Biochemist: The target is a 2Fe-2S ferredoxin-type domain-containing protein from Geobacillus.

Target sequence: MGKTFTVGSLKPAVRPSERSISAAPPKPDGPSAVRPSVIQIEQKGKTFTVQPAPGVSLLDAALGQGVLLDHKCKKGTCGRCMVTVLAGAHLLAPKTRREREKTDQPAKRLACQAQIQ

Starting minibinder: NELIKKLDGATKEELIDLTDEFKDFLEENKDDKKAVDAAYDKFNDVVDTLLDADPDDKELWKLPDRANEIYDAVQ

Predicted structure:
Amino acid sequence: MGKTFTVGSLKPAVRPSERSISAAPPKPDGPSAVRPSVIQIEQKGKTFTVQPAPGVSLLDAALGQGVLLDHKCKKGTCGRCMVTVLAGAHLLAPKTRREREKTDQPAKRLACQAQIQ
Amino acid sequence: NELIKKLDGATKEELIDLTDEFKDFLEENKDDKKAVDAAYDKFNDVVDTLLDADPDDKELWKLPDRANEIYDAVQ
């Protein structure tokens, strides 16, 4: 009369939650996730994030934030400041003529010529 | 030094003619980064000045690319 397994209703073979949590919340509810307010760029295989500063070039904003982009002339002549814009292109003014002479690829910008709006 | 004086104020035709001398200078001085950078920067400053006056000149636009090829080859 002592073989009680009255706790037999502890048969939790049930999976309380089958939803495995994907590590990625693919759509955060924050505005920054939907419309980025930062500029992401790549140069020489390295990715950087630059906080926009209206009225200055992408290069000047990057250097002022400790993002050490390669550059030389700062006049759109040499092309050393070329970057690929990964995000935030809408924060940049249209390509200058010097940029169009150095590249016809839409995502590539000369950081010294790309003005932040 | 002597190249930099020749580059200063060069016309388009003079700059084109100086490109071979620029290449020779960088190759001969490749272990002197200060001299290489000074010549490279001067070459591009002259191109920049000429492009300000004639931004549609396709021959002028080839010169920065050529200078980059020469500069990168001696790095």

Structural biologist: Every structure and effect here is computed, with nothing measured in a lab.

Biochemist: What does Asp48→Gly do in the binder?

Structural biologist: Predicted affinity falls. Asp48, in helix 3, forms salt bridges with the target's Lys75 and Arg98 and hydrogen-bonds to its Thr77. Glycine has no side chain to do this, and the variant cannot be placed reliably.

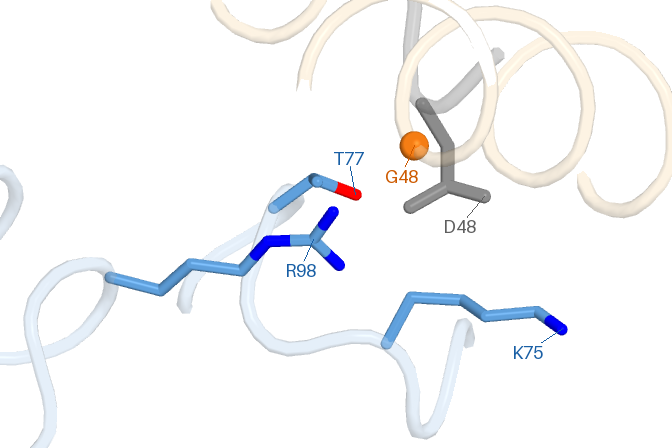
Asp48→Gly near target Lys75, Thr77 and Arg98, with the old side chain gray, the new orange and target residues blue. In every panel, a dashed line is a polar contact in that particular model; the text counts only contacts that most of the models share.

Biochemist: And Leu51→Glu + Asp56→Gln + Trp61→His?

Structural biologist: Computed binding goes down, leaving no dependable arrangement. Originally, Leu51 grazes target Thr77 and Arg98, the loop residue Asp56 pairs with target Arg97, and Trp61 in helix 4 rests on target Arg98, Glu101 and Lys102. Losing that charge pair or nonpolar surface could each matter.

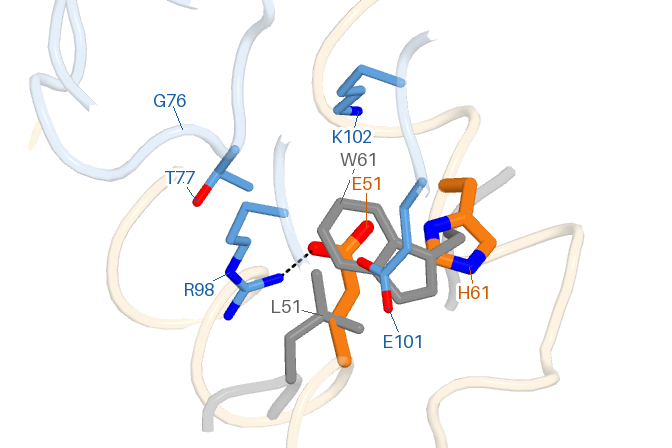
Trp61→His and Leu51→Glu beside target Thr77, Arg98, Glu101 and Lys102.

Biochemist: What about Asp48→Glu + Leu51→Phe?

Structural biologist: The pair is predicted to destabilize the complex, and the binder's position becomes uncertain. Glutamate keeps the charge but reaches farther, while phenylalanine adds bulk near target Arg98. Either might spoil the fit.

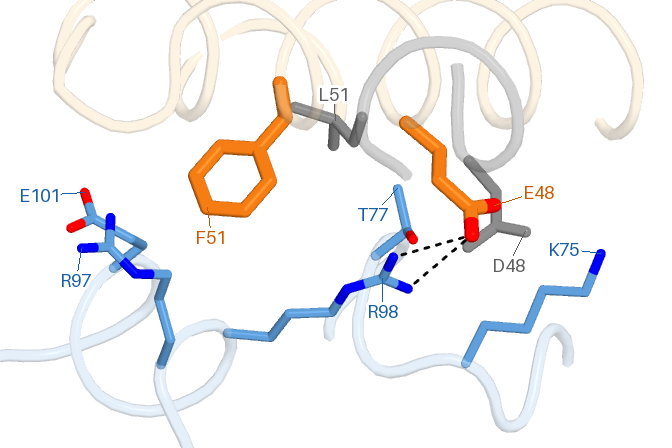
Asp48→Glu and Leu51→Phe near target Lys75, Thr77 and Arg98.

Biochemist: How does Leu51→Gln fare alone?

Structural biologist: It is predicted to diminish binding, with no trustworthy docking. Leucine's light touch on target Thr77 and Arg98 hardly explains that, though a polar amide may suit this spot poorly.

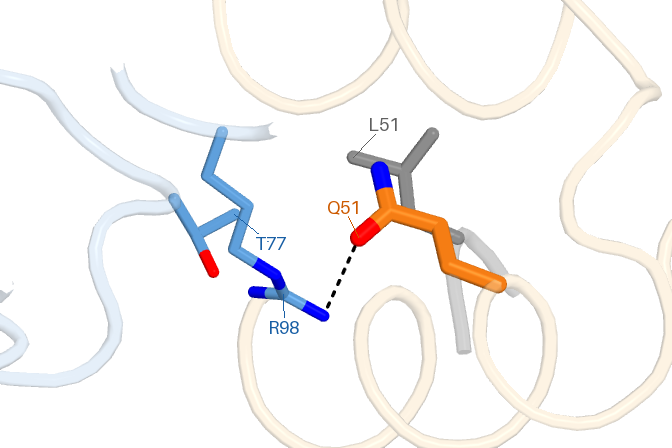
Leu51→Gln beside target Thr77 and Arg98.

Biochemist: And Asp41→Phe?

Structural biologist: Predicted affinity falls, and the placement is unclear. Asp41 in helix 3 makes a salt bridge with target Lys72, which an uncharged ring cannot replace. The starting design remains the running best.

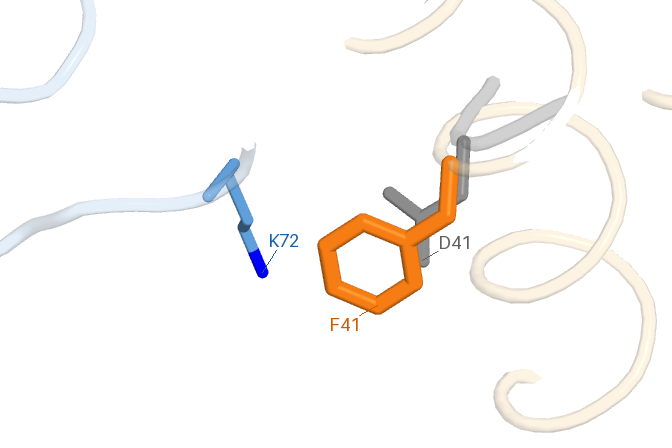
Asp41→Phe beside target Lys72.

Biochemist: What happens with Tyr40→Phe + Asn44→His + Trp61→Phe?

Structural biologist: Computed binding goes up, making this the running best. In helix 3, Phe40 keeps tyrosine's contact with target Lys72 and adds Cys78. Asn44 lay against Cys78; His44 also covers target Cys73 and Thr77, hydrogen-bonding to the latter. Phe61 stays on target Arg98 and Glu101 but exchanges Lys102 for Arg97.

Elsewhere, binder Asp45 gains a salt bridge to target Lys75, while Asp48 leaves Thr77 and gains a backbone hydrogen bond with Arg98. Closer coverage of the target's cysteine-bearing loop may help, but this variant cannot apportion credit.

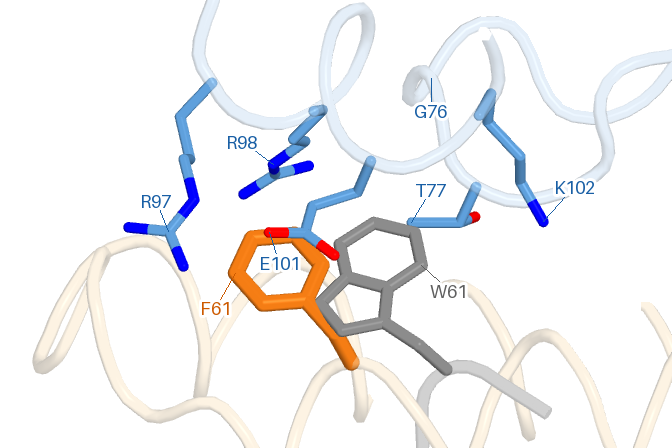
Trp61→Phe near target Thr77, Arg97, Arg98, Glu101 and Lys102.

Biochemist: On that background, what does Pro64→Ala do?

Structural biologist: Predicted affinity rises sharply, and the edit is carried forward. Both residues touch target Thr77, and binder Asp37 now lies against target Lys72, modest changes for such a gain. Alanine restores a backbone hydrogen-bond donor that proline lacks, so it may make helix 4 more regular.

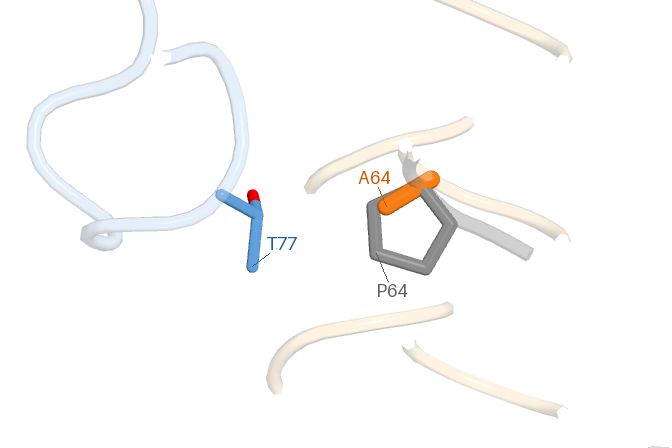
Pro64→Ala beside target Thr77.

Biochemist: How about Asp48→Gln?

Structural biologist: It is predicted to destabilize the complex severely, and no convincing binding mode emerges. Glutamine is longer and neutral, so it cannot keep aspartate's salt bridges to target Lys75 and Arg98.

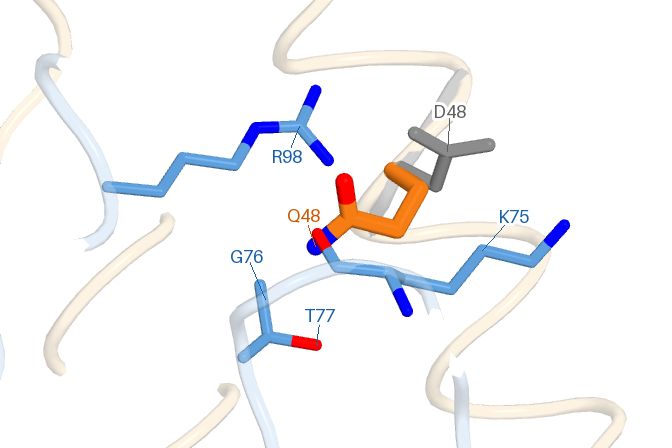
Asp48→Gln, overlaid on the earlier design's pose, near target Lys75, Thr77 and Arg98.

Biochemist: What if the original residue returns, with Phe61→Trp?

Structural biologist: Computed binding goes down steeply. Tryptophan touches target Thr77 and Lys102 but gives up Arg97. Despite some new contacts elsewhere, binder Asp48 loses its salt bridge to Lys75, and Asp56 its bridge to Arg97. The larger ring probably shifts how the binder sits. This isolates phenylalanine as preferable here.

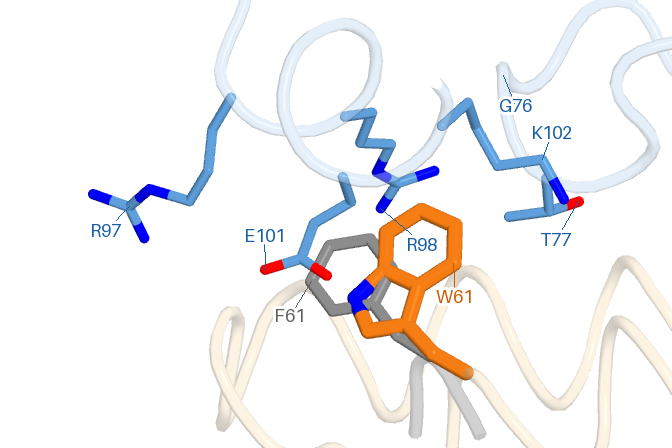
Phe61→Trp among target Thr77, Arg97, Arg98, Glu101 and Lys102.

Biochemist: And Phe40→Tyr + Phe61→Trp?

Structural biologist: Again, predicted affinity falls a long way. Tyr40 hydrogen-bonds to target Arg80 but leaves Cys78. Trp61 makes the same contacts as before, and the bridge from binder Asp48 to target Lys75 disappears again. Tryptophan alone produced a large drop, so tyrosine's own effect is unresolved.

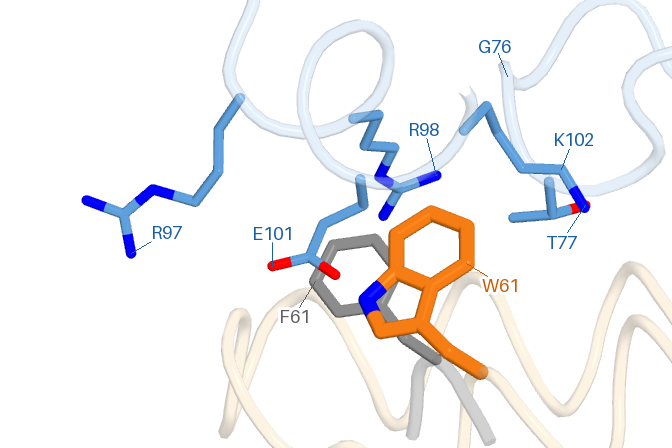
Phe61→Trp beside target Thr77, Arg97, Arg98, Glu101 and Lys102.

Biochemist: What comes of Val47→Tyr + Asp52→Asn?

Structural biologist: Together they are predicted to boost binding, giving a new running best. Both lie in helix 3. Tyr47, like valine, only brushes target Thr77, while Asn52 replaces a salt bridge to target Arg98 with a hydrogen bond. A few other contacts vanish, including binder Ala64's with Thr77. The contacts don't explain the gain, and neither edit is isolated.

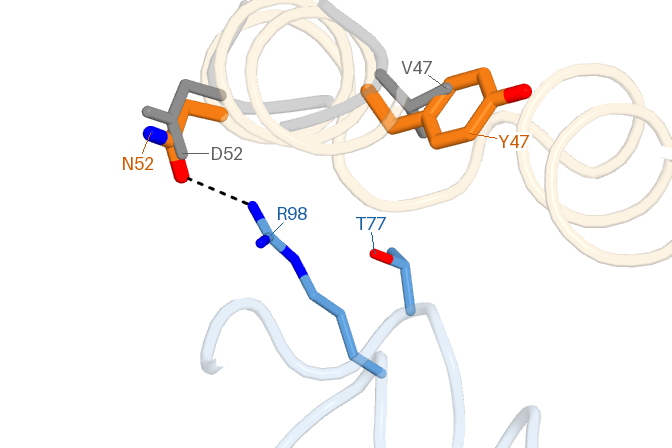
Asp52→Asn and Val47→Tyr near target Thr77 and Arg98.

Biochemist: From there, what does Leu51→Phe do?

Structural biologist: It is predicted to diminish binding greatly, leaving the complex poorly defined. Leu51 now nestles against target Arg98, where a rigid ring may not fit. With the earlier glutamate and glutamine variants, this suggests that both shape and nonpolar character matter.

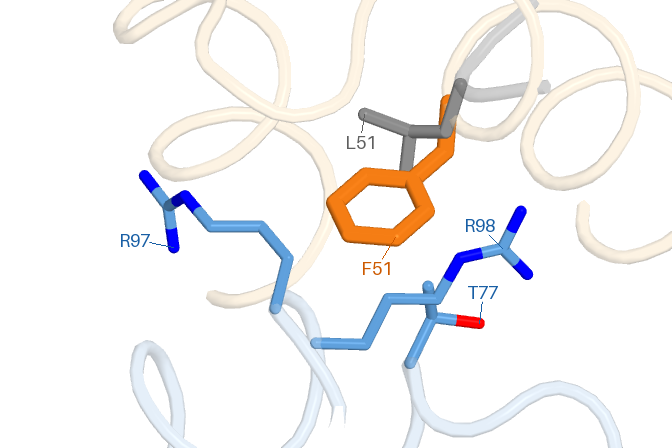
Leu51→Phe, overlaid on the earlier design's pose, near target Thr77, Arg97 and Arg98.

Biochemist: And Asp48→Ala?

Structural biologist: Computed binding goes down markedly. Alanine still touches target Lys75 and keeps the backbone hydrogen bond with Arg98, but the salt bridges to both are gone, and binder Leu51 slips off Arg98. A new bridge from binder Asp37 to target Lys72 doesn't compensate. That points to the carboxylate as Asp48's key contribution.

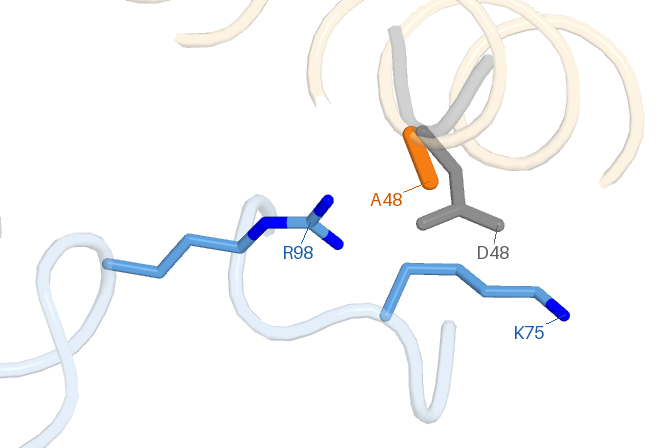
Asp48→Ala beside target Lys75 and Arg98.

Biochemist: What about Asp48→Glu + Phe61→Met?

Structural biologist: Predicted affinity falls heavily, with no credible placement. Glutamate may overshoot the spot between target Lys75 and Arg98, and flexible methionine lacks the flat face that phenylalanine lays on target Arg97, Arg98 and Glu101. Their effects can't be separated.

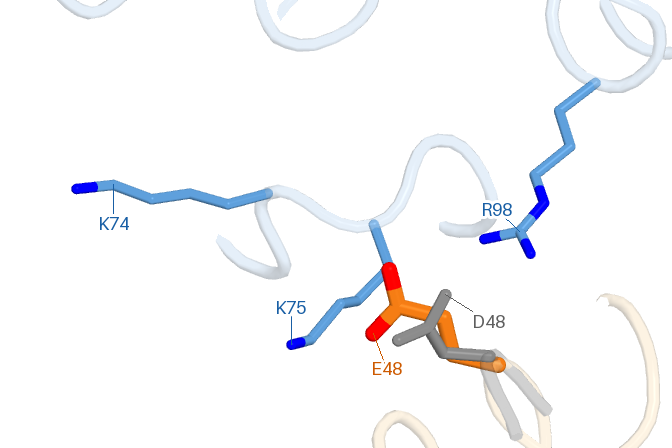
Asp48→Glu, overlaid on the earlier design's pose, near target Lys74, Lys75 and Arg98.

Biochemist: How does Phe40→Leu turn out?

Structural biologist: The edit is predicted to destabilize the complex substantially, and the docking is ambiguous. Phe40 spans target Lys72 and Cys78. Leucine is also hydrophobic, but perhaps lacks the reach or flatness to cover both.

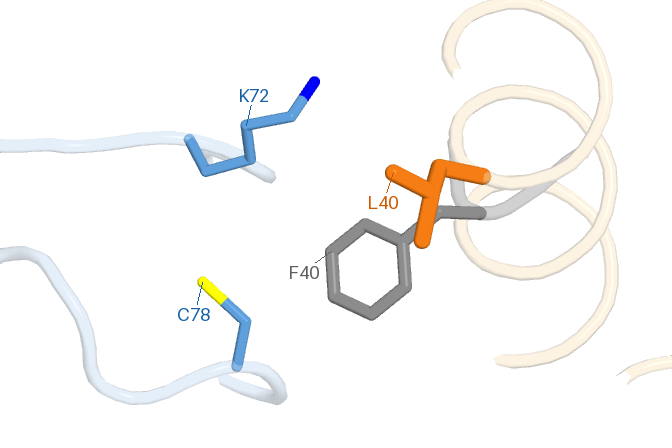
Phe40→Leu, overlaid on the earlier design's pose, beside target Lys72 and Cys78.

Biochemist: And Asp65→Leu?

Structural biologist: Computed binding goes down sharply, without a reliable model of the complex. Asp65 in helix 4 pairs with target Lys102, and leucine probably leaves that positive charge facing a greasy surface.

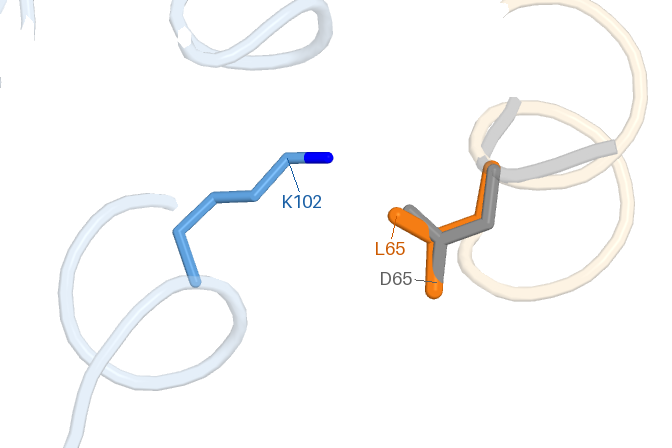
Asp65→Leu, overlaid on the earlier design's pose, beside target Lys102.

Biochemist: Which design comes out best overall?

Structural biologist: The one carrying Tyr40→Phe + Asn44→His + Val47→Tyr + Asp52→Asn + Trp61→Phe + Pro64→Ala. Its interface is confidently modelled, and its predicted affinity is far above the start's.

Final sequence: NELIKKLDGATKEELIDLTDEFKDFLEENKDDKKAVDAAFDKFHDVYDTLLNADPDDKELFKLADRANEIYDAVQ

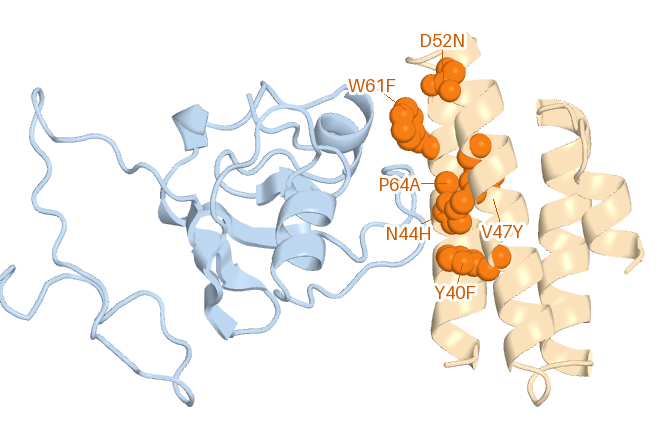
The final complex, with the target pale blue, the binder pale orange and side chains that differ from the start as orange spheres.

Biochemist: So what does this target want from a binder?

Structural biologist: The predictions favor aspartates facing its basic residues: above all binder Asp48 between target Lys75 and Arg98, along with Asp41 at Lys72 and Asp65 at Lys102. Binder Asp45, Asp56 and Asp72 also pair with target Lys75, Arg97 and Arg80, respectively, though none was varied alone.

They also favor well-sized packing groups: binder Phe40 over target Lys72 and Cys78, Leu51 against Arg98, and Phe61 across Arg97, Arg98 and Glu101, with alanine rather than proline at 64. Binder His44 on the cysteine-bearing loop, Tyr47 and neutral Asn52 are supported only in combination.

The modelled results argue against removing the charge at binder positions 41, 48 or 65, and against leucine at 40, a polar or aromatic residue at 51, or tryptophan at 61. Even glutamate at 48 appears only in variants predicted to bind less well, though always alongside another edit.